User: The target is the dinitrogenase iron-molybdenum cofactor biosynthesis domain-containing protein from Thiospirochaeta perfilievii.

Target sequence: MRSKDLESFKICIGTNDNRSIANTHLGDTSFFNIYELYNNQEFKFVKQIVNSSKDMDHSKEDKMRSIIRLIGDVEVLVSKQKSPNFIKISQKTKYLPIIVKADTLDSVIEIIGRSFTEIYKSIGTMDIILDF

Starting nanobody, numbered sequentially: QVQLQESGGGLVQAGGSLRLSCAASGNISSDPVMGWYRQAPGKEREFVASILTDGTTLYADSVKGRFTISRDNAKNTVYLQMNSLKPEDTAVYYCAVRNSVLGTGTRGYRYWGQGTQVTVSS

The two are predicted to dock like this:
Amino acid sequence: MRSKDLESFKICIGTNDNRSIANTHLGDTSFFNIYELYNNQEFKFVKQIVNSSKDMDHSKEDKMRSIIRLIGDVEVLVSKQKSPNFIKISQKTKYLPIIVKADTLDSVIEIIGRSFTEIYKSIGTMDIILDF
Amino acid sequence: QVQLQESGGGLVQAGGSLRLSCAASGNISSDPVMGWYRQAPGKEREFVASILTDGTTLYADSVKGRFTISRDNAKNTVYLQMNSLKPEDTAVYYCAVRNSVLGTGTRGYRYWGQGTQVTVSS
């Protein structure tokens, strides 16, 4: 079932408590959870990244650069809010920013999974933000 | 392993109602995500509804206001109340279960039932 024939993509979800999607700015978010989502509605937990720069007195731009370096090779960034930094990501990187109206990590996974085809075909498109 | 048994499908006239049930048994995690998907002939399987252990519900736009998902945690059973049925709702309906992202495993496998046919005549 989970052979190399399944389409998939990696998403990054910020969380402060490992239960809920964070509503803080990325620079102030404690953890970034990386999941791989498959076209058959399954997921794989890939890793958790601890945001070591969260408590440092850095500029927001420096924190964002550090976070992008830490997150690395994912296709999708997920947030509850359309922040100025999230807009900049859509304009300046190949990460696909997605806004969700959901509170829990499980709800985010379900929402993104049910929209797999639309999201998959949008990966790599710059200057767009998807809203679910 | 998790085993799923759907029931409650059948033939109903447009505007009518059906209630689907799915009993889950086997090695089920404490916080499963349970839901319903459907597949019409010649189409891809599509999401219908999901329910979390905490009662959070999600619906496809096409069924909002007409379908209600609910669960009985004591029986590990999920229900789909389908009202105001339309011919477009005709499909095989599949019960689906996966472990929560909060579980200890690294994989979220999704288990599927055999499906139950719902046919809405006009």

Expert: Every structure and every gain or loss in binding described here is computed, not measured.

User: What happens in the first trial, with p.Asn99Lys + p.Arg110Asn in the binder's CDR3?

Expert: Predicted binding is far weaker. Binder Arg110 forms a salt bridge with target Glu110 and hydrogen-bonds to target Gln41 and Glu42, while binder Asn99 only grazes target Phe43. Neither new residue holds a contact, and the pose shifts. The lost charge pair is a likely cause.

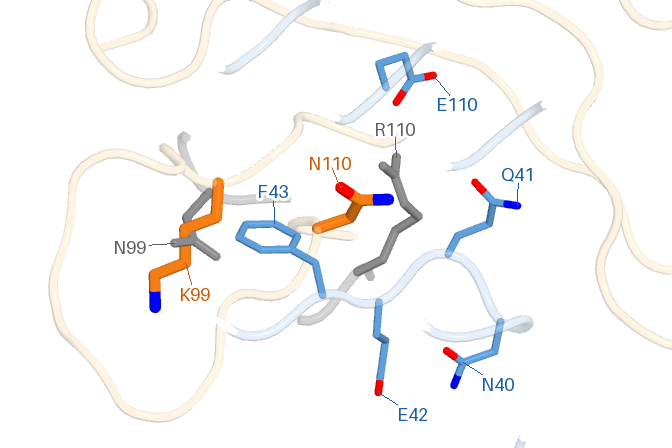
Binder p.Asn99Lys + p.Arg110Asn, with old side chains gray, new ones orange, and target residues including Gln41, Phe43 and Glu110 blue. The close-ups each come from a single predicted structure, whose polar contacts are dashed; a bond that most other predictions lack is treated as absent in the text.

User: What about p.Val33Lys + p.Arg98Phe, in CDR1 and CDR3?

Expert: Predicted affinity falls sharply. Binder Val33 rests against target Asp106 and Glu110, and binder Arg98 forms salt bridges with both. Phenylalanine cannot pair with these acids, and the new lysine apparently does not compensate, though the variant has no reliable pose to inspect.

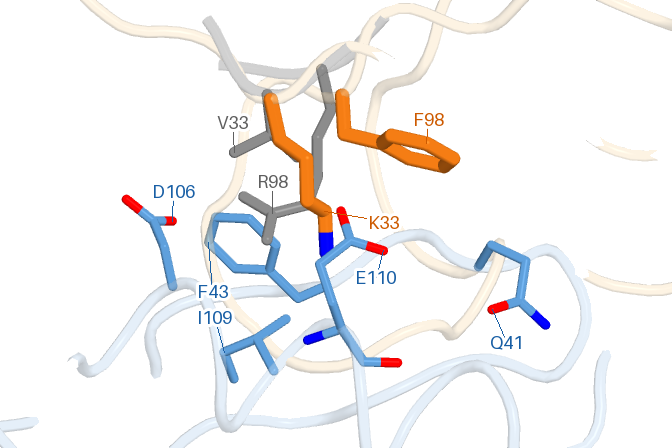
Binder p.Val33Lys + p.Arg98Phe, overlaid on the earlier pose beside target Asp106 and Glu110.

User: How does p.Ser50Gly + p.Tyr59Phe fare in CDR2?

Expert: It is predicted to bind much worse. Binder position 50 loses its faint contact with target Glu110, while position 59 still skims target Arg114. Elsewhere, packing on target Tyr35 and Gln41 is reduced. These small changes do not readily explain so large a drop.

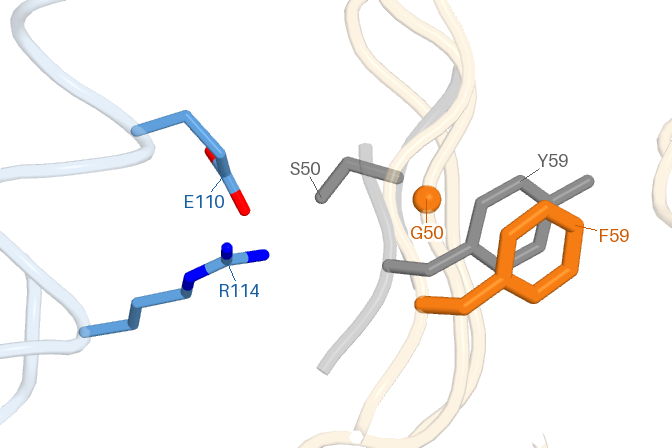
Binder p.Ser50Gly + p.Tyr59Phe with target Glu110 and Arg114.

User: And p.Tyr59Arg + p.Arg98Tyr?

Expert: The modelled interface deteriorates badly, leaving no dependable pose. Tyrosine lacks the charge that binder Arg98 offers target Asp106 and Glu110. Arginine at binder position 59 might also repel nearby target Arg114.

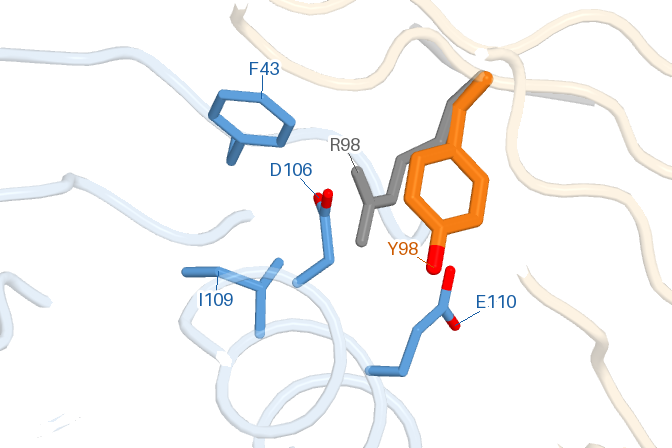
Binder p.Arg98Tyr, overlaid on the earlier pose beside target Phe43, Asp106 and Glu110.

User: What does p.Ser50Gly + p.Leu58Val do in CDR2?

Expert: Predicted affinity falls a long way, so the starting design remains the running best. Binder Leu58 lies against target Glu110 and Ile111, whereas the shorter valine only brushes target Arg114. Glycine again gives up the light contact with target Glu110. Trimming both side chains probably leaves this helix poorly covered.

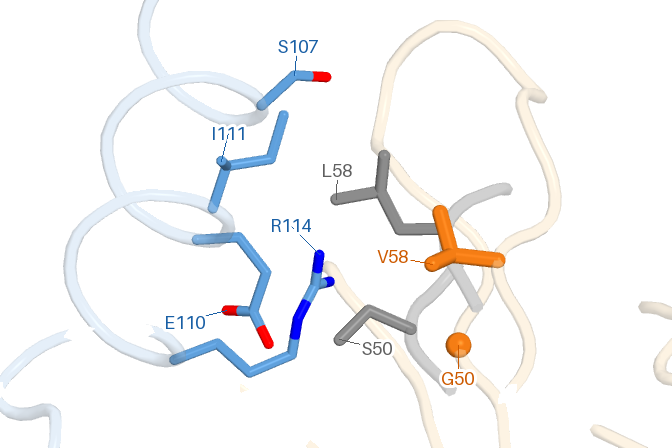
Binder p.Ser50Gly + p.Leu58Val with target Glu110, Ile111 and Arg114.

User: What comes of p.Tyr59Asp + p.Leu102Ser, in CDR2 and CDR3?

Expert: Predicted binding is stronger, and this becomes the running best. Where tyrosine hardly met target Arg114, binder Asp59 hydrogen-bonds to it through its own backbone, and the negative charge may suit that neighbor. Binder Ser102 trades leucine's packing on target Arg19 for glancing contacts.

Framework Trp112 of the binder also engages target Gln41 and Glu42, although CDR3 loses backbone hydrogen bonds to target Phe43 and Phe45. Neither replacement can take the credit alone.

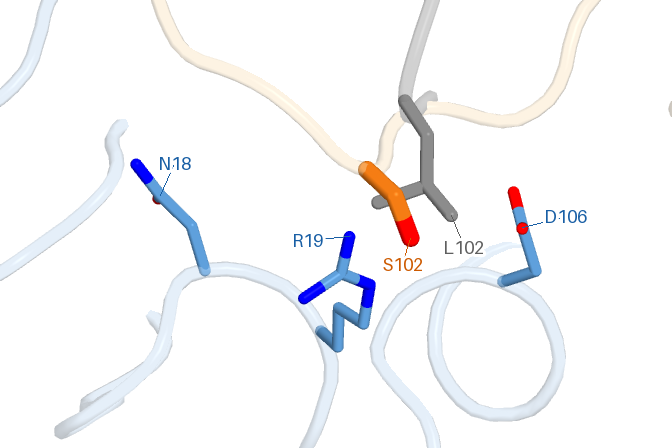
Binder p.Leu102Ser with target Asn18, Arg19 and Asp106.

User: On that background, what about p.Leu52Gln + p.Arg107Leu, in CDR2 and CDR3?

Expert: This variant is predicted to bind far worse, and its placement is uncertain. In the running best, binder Leu52 sits against target Asp106, Ser107 and Glu110, while binder Arg107 scarcely reaches target Phe45. Polar glutamine may be a poor substitute for leucine's packing on the helix.

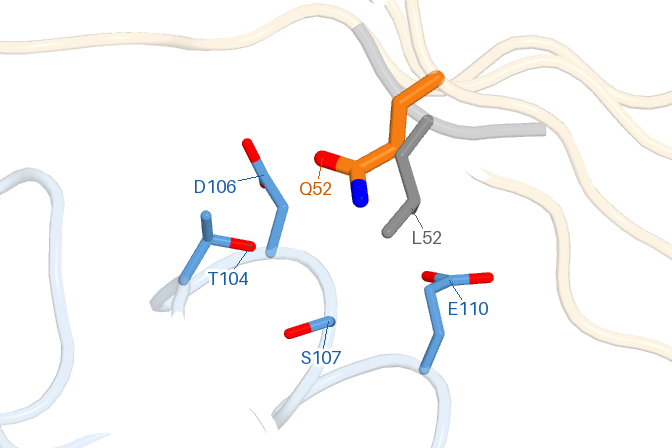
Binder p.Leu52Gln, overlaid on the earlier pose beside target Asp106, Ser107 and Glu110.

User: How about p.Arg98Phe + p.Gly105Val, both in CDR3?

Expert: Predicted binding is much weaker, with no trustworthy pose. Phenylalanine again removes binder Arg98's pairing with target Asp106 and Glu110. Binder Gly105 only grazes target Phe45, but valine there could restrict the loop's shape.

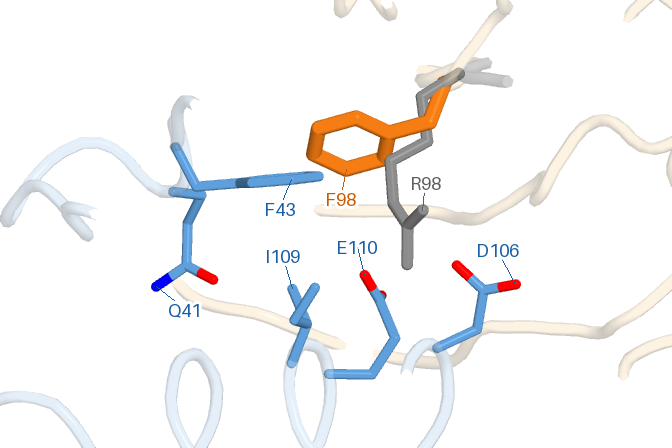
Binder p.Arg98Phe, overlaid on the earlier pose beside target Phe43, Asp106 and Glu110.

User: And the CDR3 pair p.Ser100Ala + p.Thr104Arg?

Expert: Predicted affinity falls steeply. Alanine lacks the hydroxyl with which binder Ser100 bonds to target Asp106, and binder Trp112 loses its hydrogen bond to target Glu42. Binder Arg104 packs against target Phe45, where threonine had only marginal contacts elsewhere, and a backbone bond to target Phe43 returns. The losses seem to outweigh these gains.

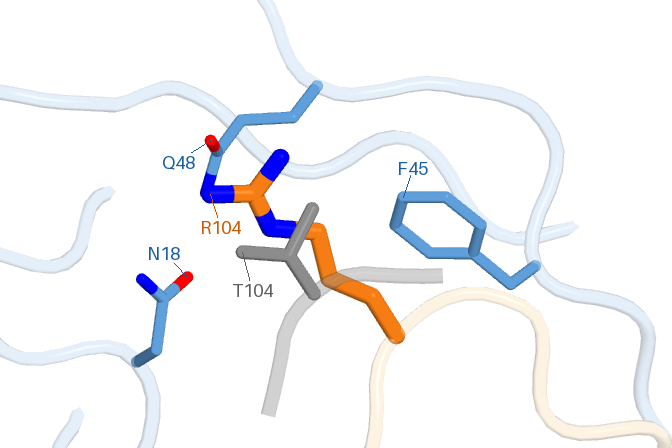
Binder p.Thr104Arg with target Asn18, Phe45 and Gln48.

User: What does the trial of p.Leu58Ile + p.Thr104Asn show?

Expert: The modelled interface improves, and both replacements join the running best. Binder Ile58 keeps leucine's contacts with target Glu110 and Ile111 and adds target Ser107 and Arg114, while binder Ser50 settles against target Glu110. Binder Asn104 makes no lasting contact. Isoleucine's branching near the backbone may fit this helix better, though the trial does not isolate it.

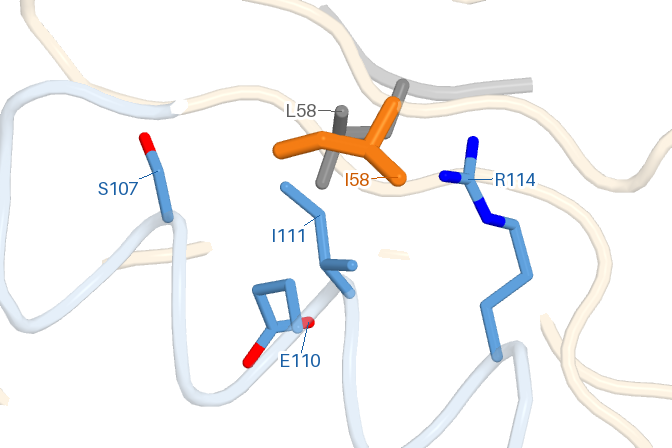
Binder p.Leu58Ile with target Ser107, Glu110, Ile111 and Arg114.

User: From there, what does p.Leu52Lys + p.Arg110His do?

Expert: Predicted binding weakens greatly, and no pose is convincing. Histidine is shorter than arginine and mostly neutral, so it is unlikely to preserve binder Arg110's salt bridge to target Glu110. Lysine replaces a leucine resting on target Asp106, and its complementary charge appears insufficient to rescue the pair.

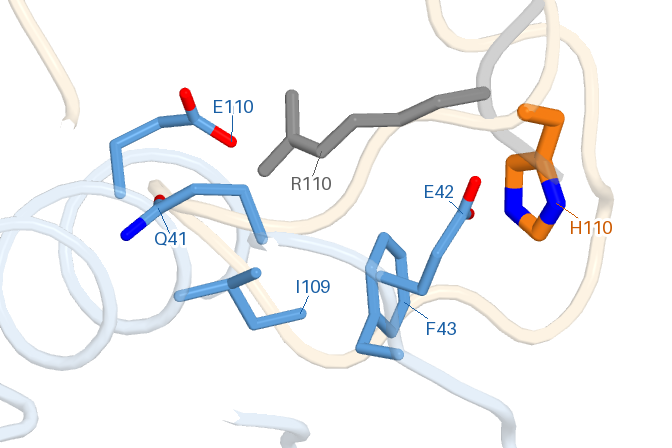
Binder p.Arg110His, overlaid on the earlier pose beside target Gln41 and Glu110.

User: What about p.Ser100Ala + p.Arg107Lys?

Expert: It is predicted to bind much worse. Binder position 100 again loses its hydrogen bond to target Asp106, and position 107 loses a faint contact with target Phe45. Binder framework Arg45 also lets go of the backbone of target Asn40. Both trials with this alanine point toward the serine hydroxyl being important.

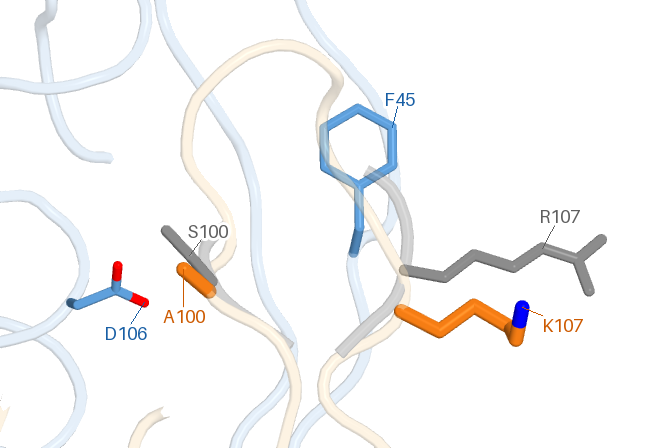
Binder p.Ser100Ala + p.Arg107Lys with target Phe45 and Asp106.

User: How does p.Ile58Phe + p.Ser100Leu turn out?

Expert: The modelled interface deteriorates severely, with no reliable placement. Phenylalanine may be too bulky for binder Ile58's seat on the target helix, and leucine would put a nonpolar group where binder Ser100 hydrogen-bonds to target Asp106.

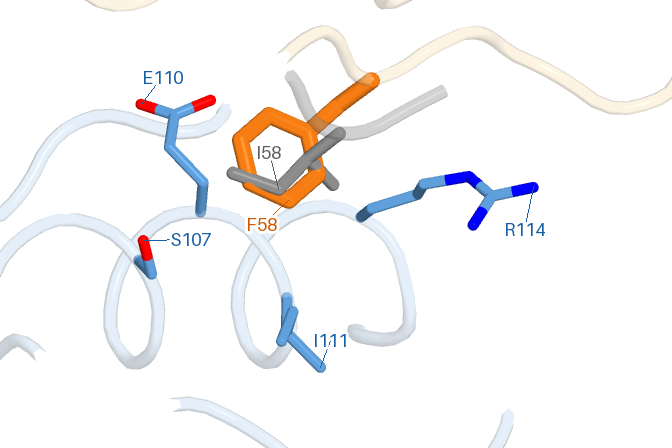
Binder p.Ile58Phe with target Ser107, Glu110, Ile111 and Arg114.

User: And p.Val101Asn + p.Arg110Tyr, in CDR3?

Expert: Predicted affinity falls heavily, and the pose is unresolved. Binder Val101 nestles among target Tyr35, Phe43, Leu105 and Ile109, a hydrophobic patch that probably disfavors polar asparagine. Tyrosine meanwhile removes a positive partner of target Glu110.

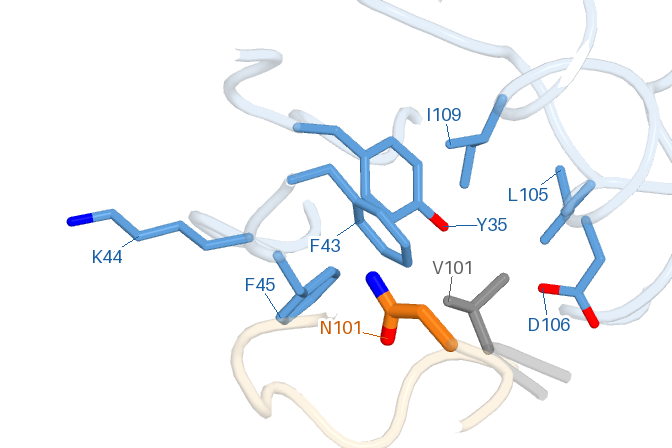
Binder p.Val101Asn with target Tyr35, Phe43, Leu105 and Ile109.

User: What happens with p.Ser100Leu + p.Arg110Tyr?

Expert: Predicted binding is far weaker. There is no credible pose to read, but leucine cannot supply binder Ser100's hydrogen bond to target Asp106, nor tyrosine binder Arg110's salt bridge to target Glu110. Both acids presumably lose a partner.

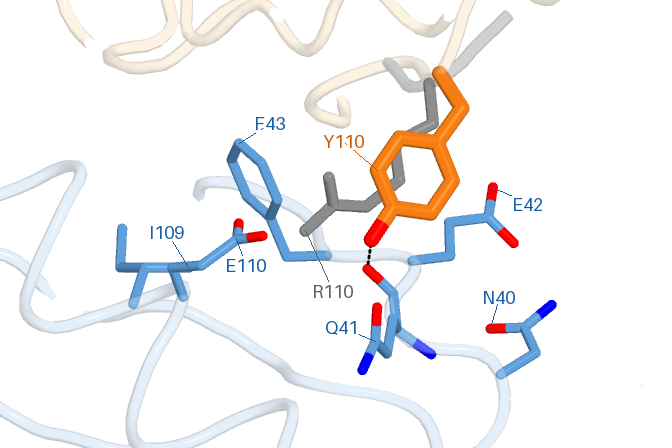
Binder p.Arg110Tyr with target Asn40, Gln41 and Glu110.

User: What of p.Ser102Gln + p.Arg110Tyr?

Expert: This pair is also predicted to bind much worse and cannot be placed with confidence. Binder Ser102 lies against target Arg19 in the running best, and the longer glutamine may disturb that fit. Losing binder Arg110 is the likelier cause, since every variant lacking it fares poorly.

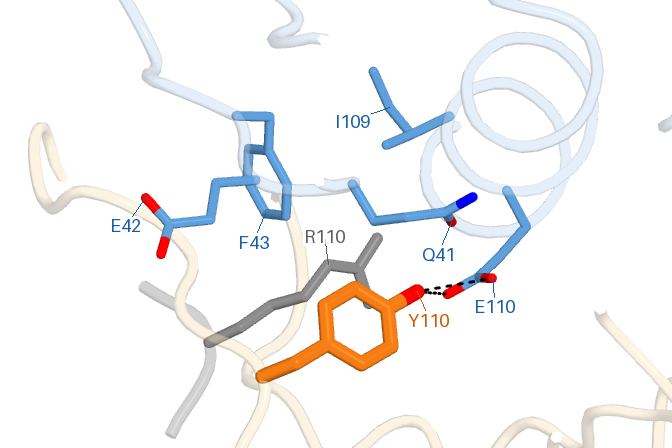
Binder p.Arg110Tyr with target Gln41, Glu42 and Glu110.

User: And p.Arg98Tyr + p.Ser100Ala?

Expert: Predicted affinity falls sharply, without a settled pose. Binder Arg98 and Ser100 both hold target Asp106, by a salt bridge and a hydrogen bond respectively. Removing the charge and the serine hydroxyl together probably leaves that carboxylate poorly satisfied.

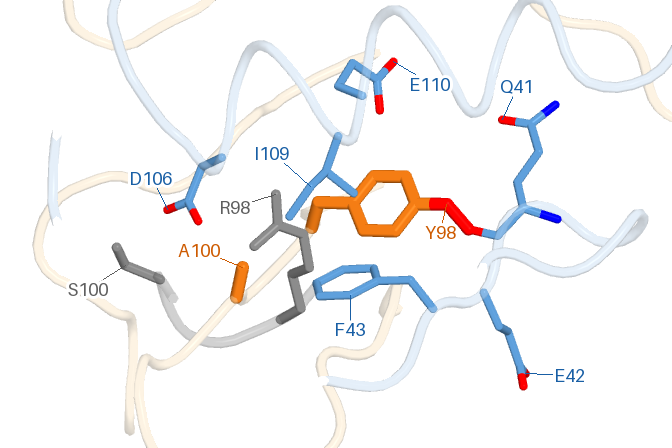
Binder p.Arg98Tyr + p.Ser100Ala, overlaid on the earlier pose beside target Phe43, Asp106 and Glu110.

User: Which design is best overall?

Expert: The one carrying p.Leu58Ile + p.Tyr59Asp + p.Leu102Ser + p.Thr104Asn, which is predicted to bind better than the start.

Its sequence: QVQLQESGGGLVQAGGSLRLSCAASGNISSDPVMGWYRQAPGKEREFVASILTDGTTIDADSVKGRFTISRDNAKNTVYLQMNSLKPEDTAVYYCAVRNSVSGNGTRGYRYWGQGTQVTVSS

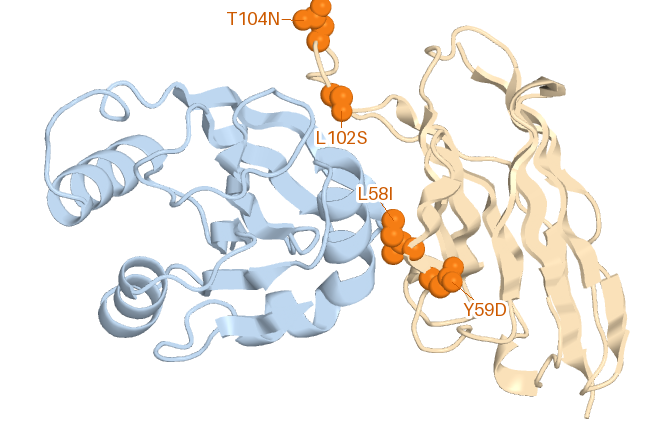
The final complex, with the target pale blue, the binder pale orange and the side chains that differ from the start as orange spheres.

User: What does this target want from a binder?

Expert: The predictions favor charged and polar partners for target Asp106 and Glu110: arginine at binder positions 98 and 110, and serine at 100. Beside them, binder Val101 supplies a small nonpolar side chain for the patch around target Phe43.

Along the target helix, they favor aliphatic packing from binder Leu52 and Ile58, with Ser50 hydrogen-bonding to target Glu110 and Asp59 next to target Arg114. Binder positions 102 and 104 accept small polar residues.

They disfavor aromatic residues in place of either arginine and, elsewhere in the binder, alanine or leucine at 100, asparagine at 101, glycine at 50, glutamine or lysine at 52, and valine or phenylalanine at 58. Because every trial pairs two replacements, each preference at a single position remains an inference.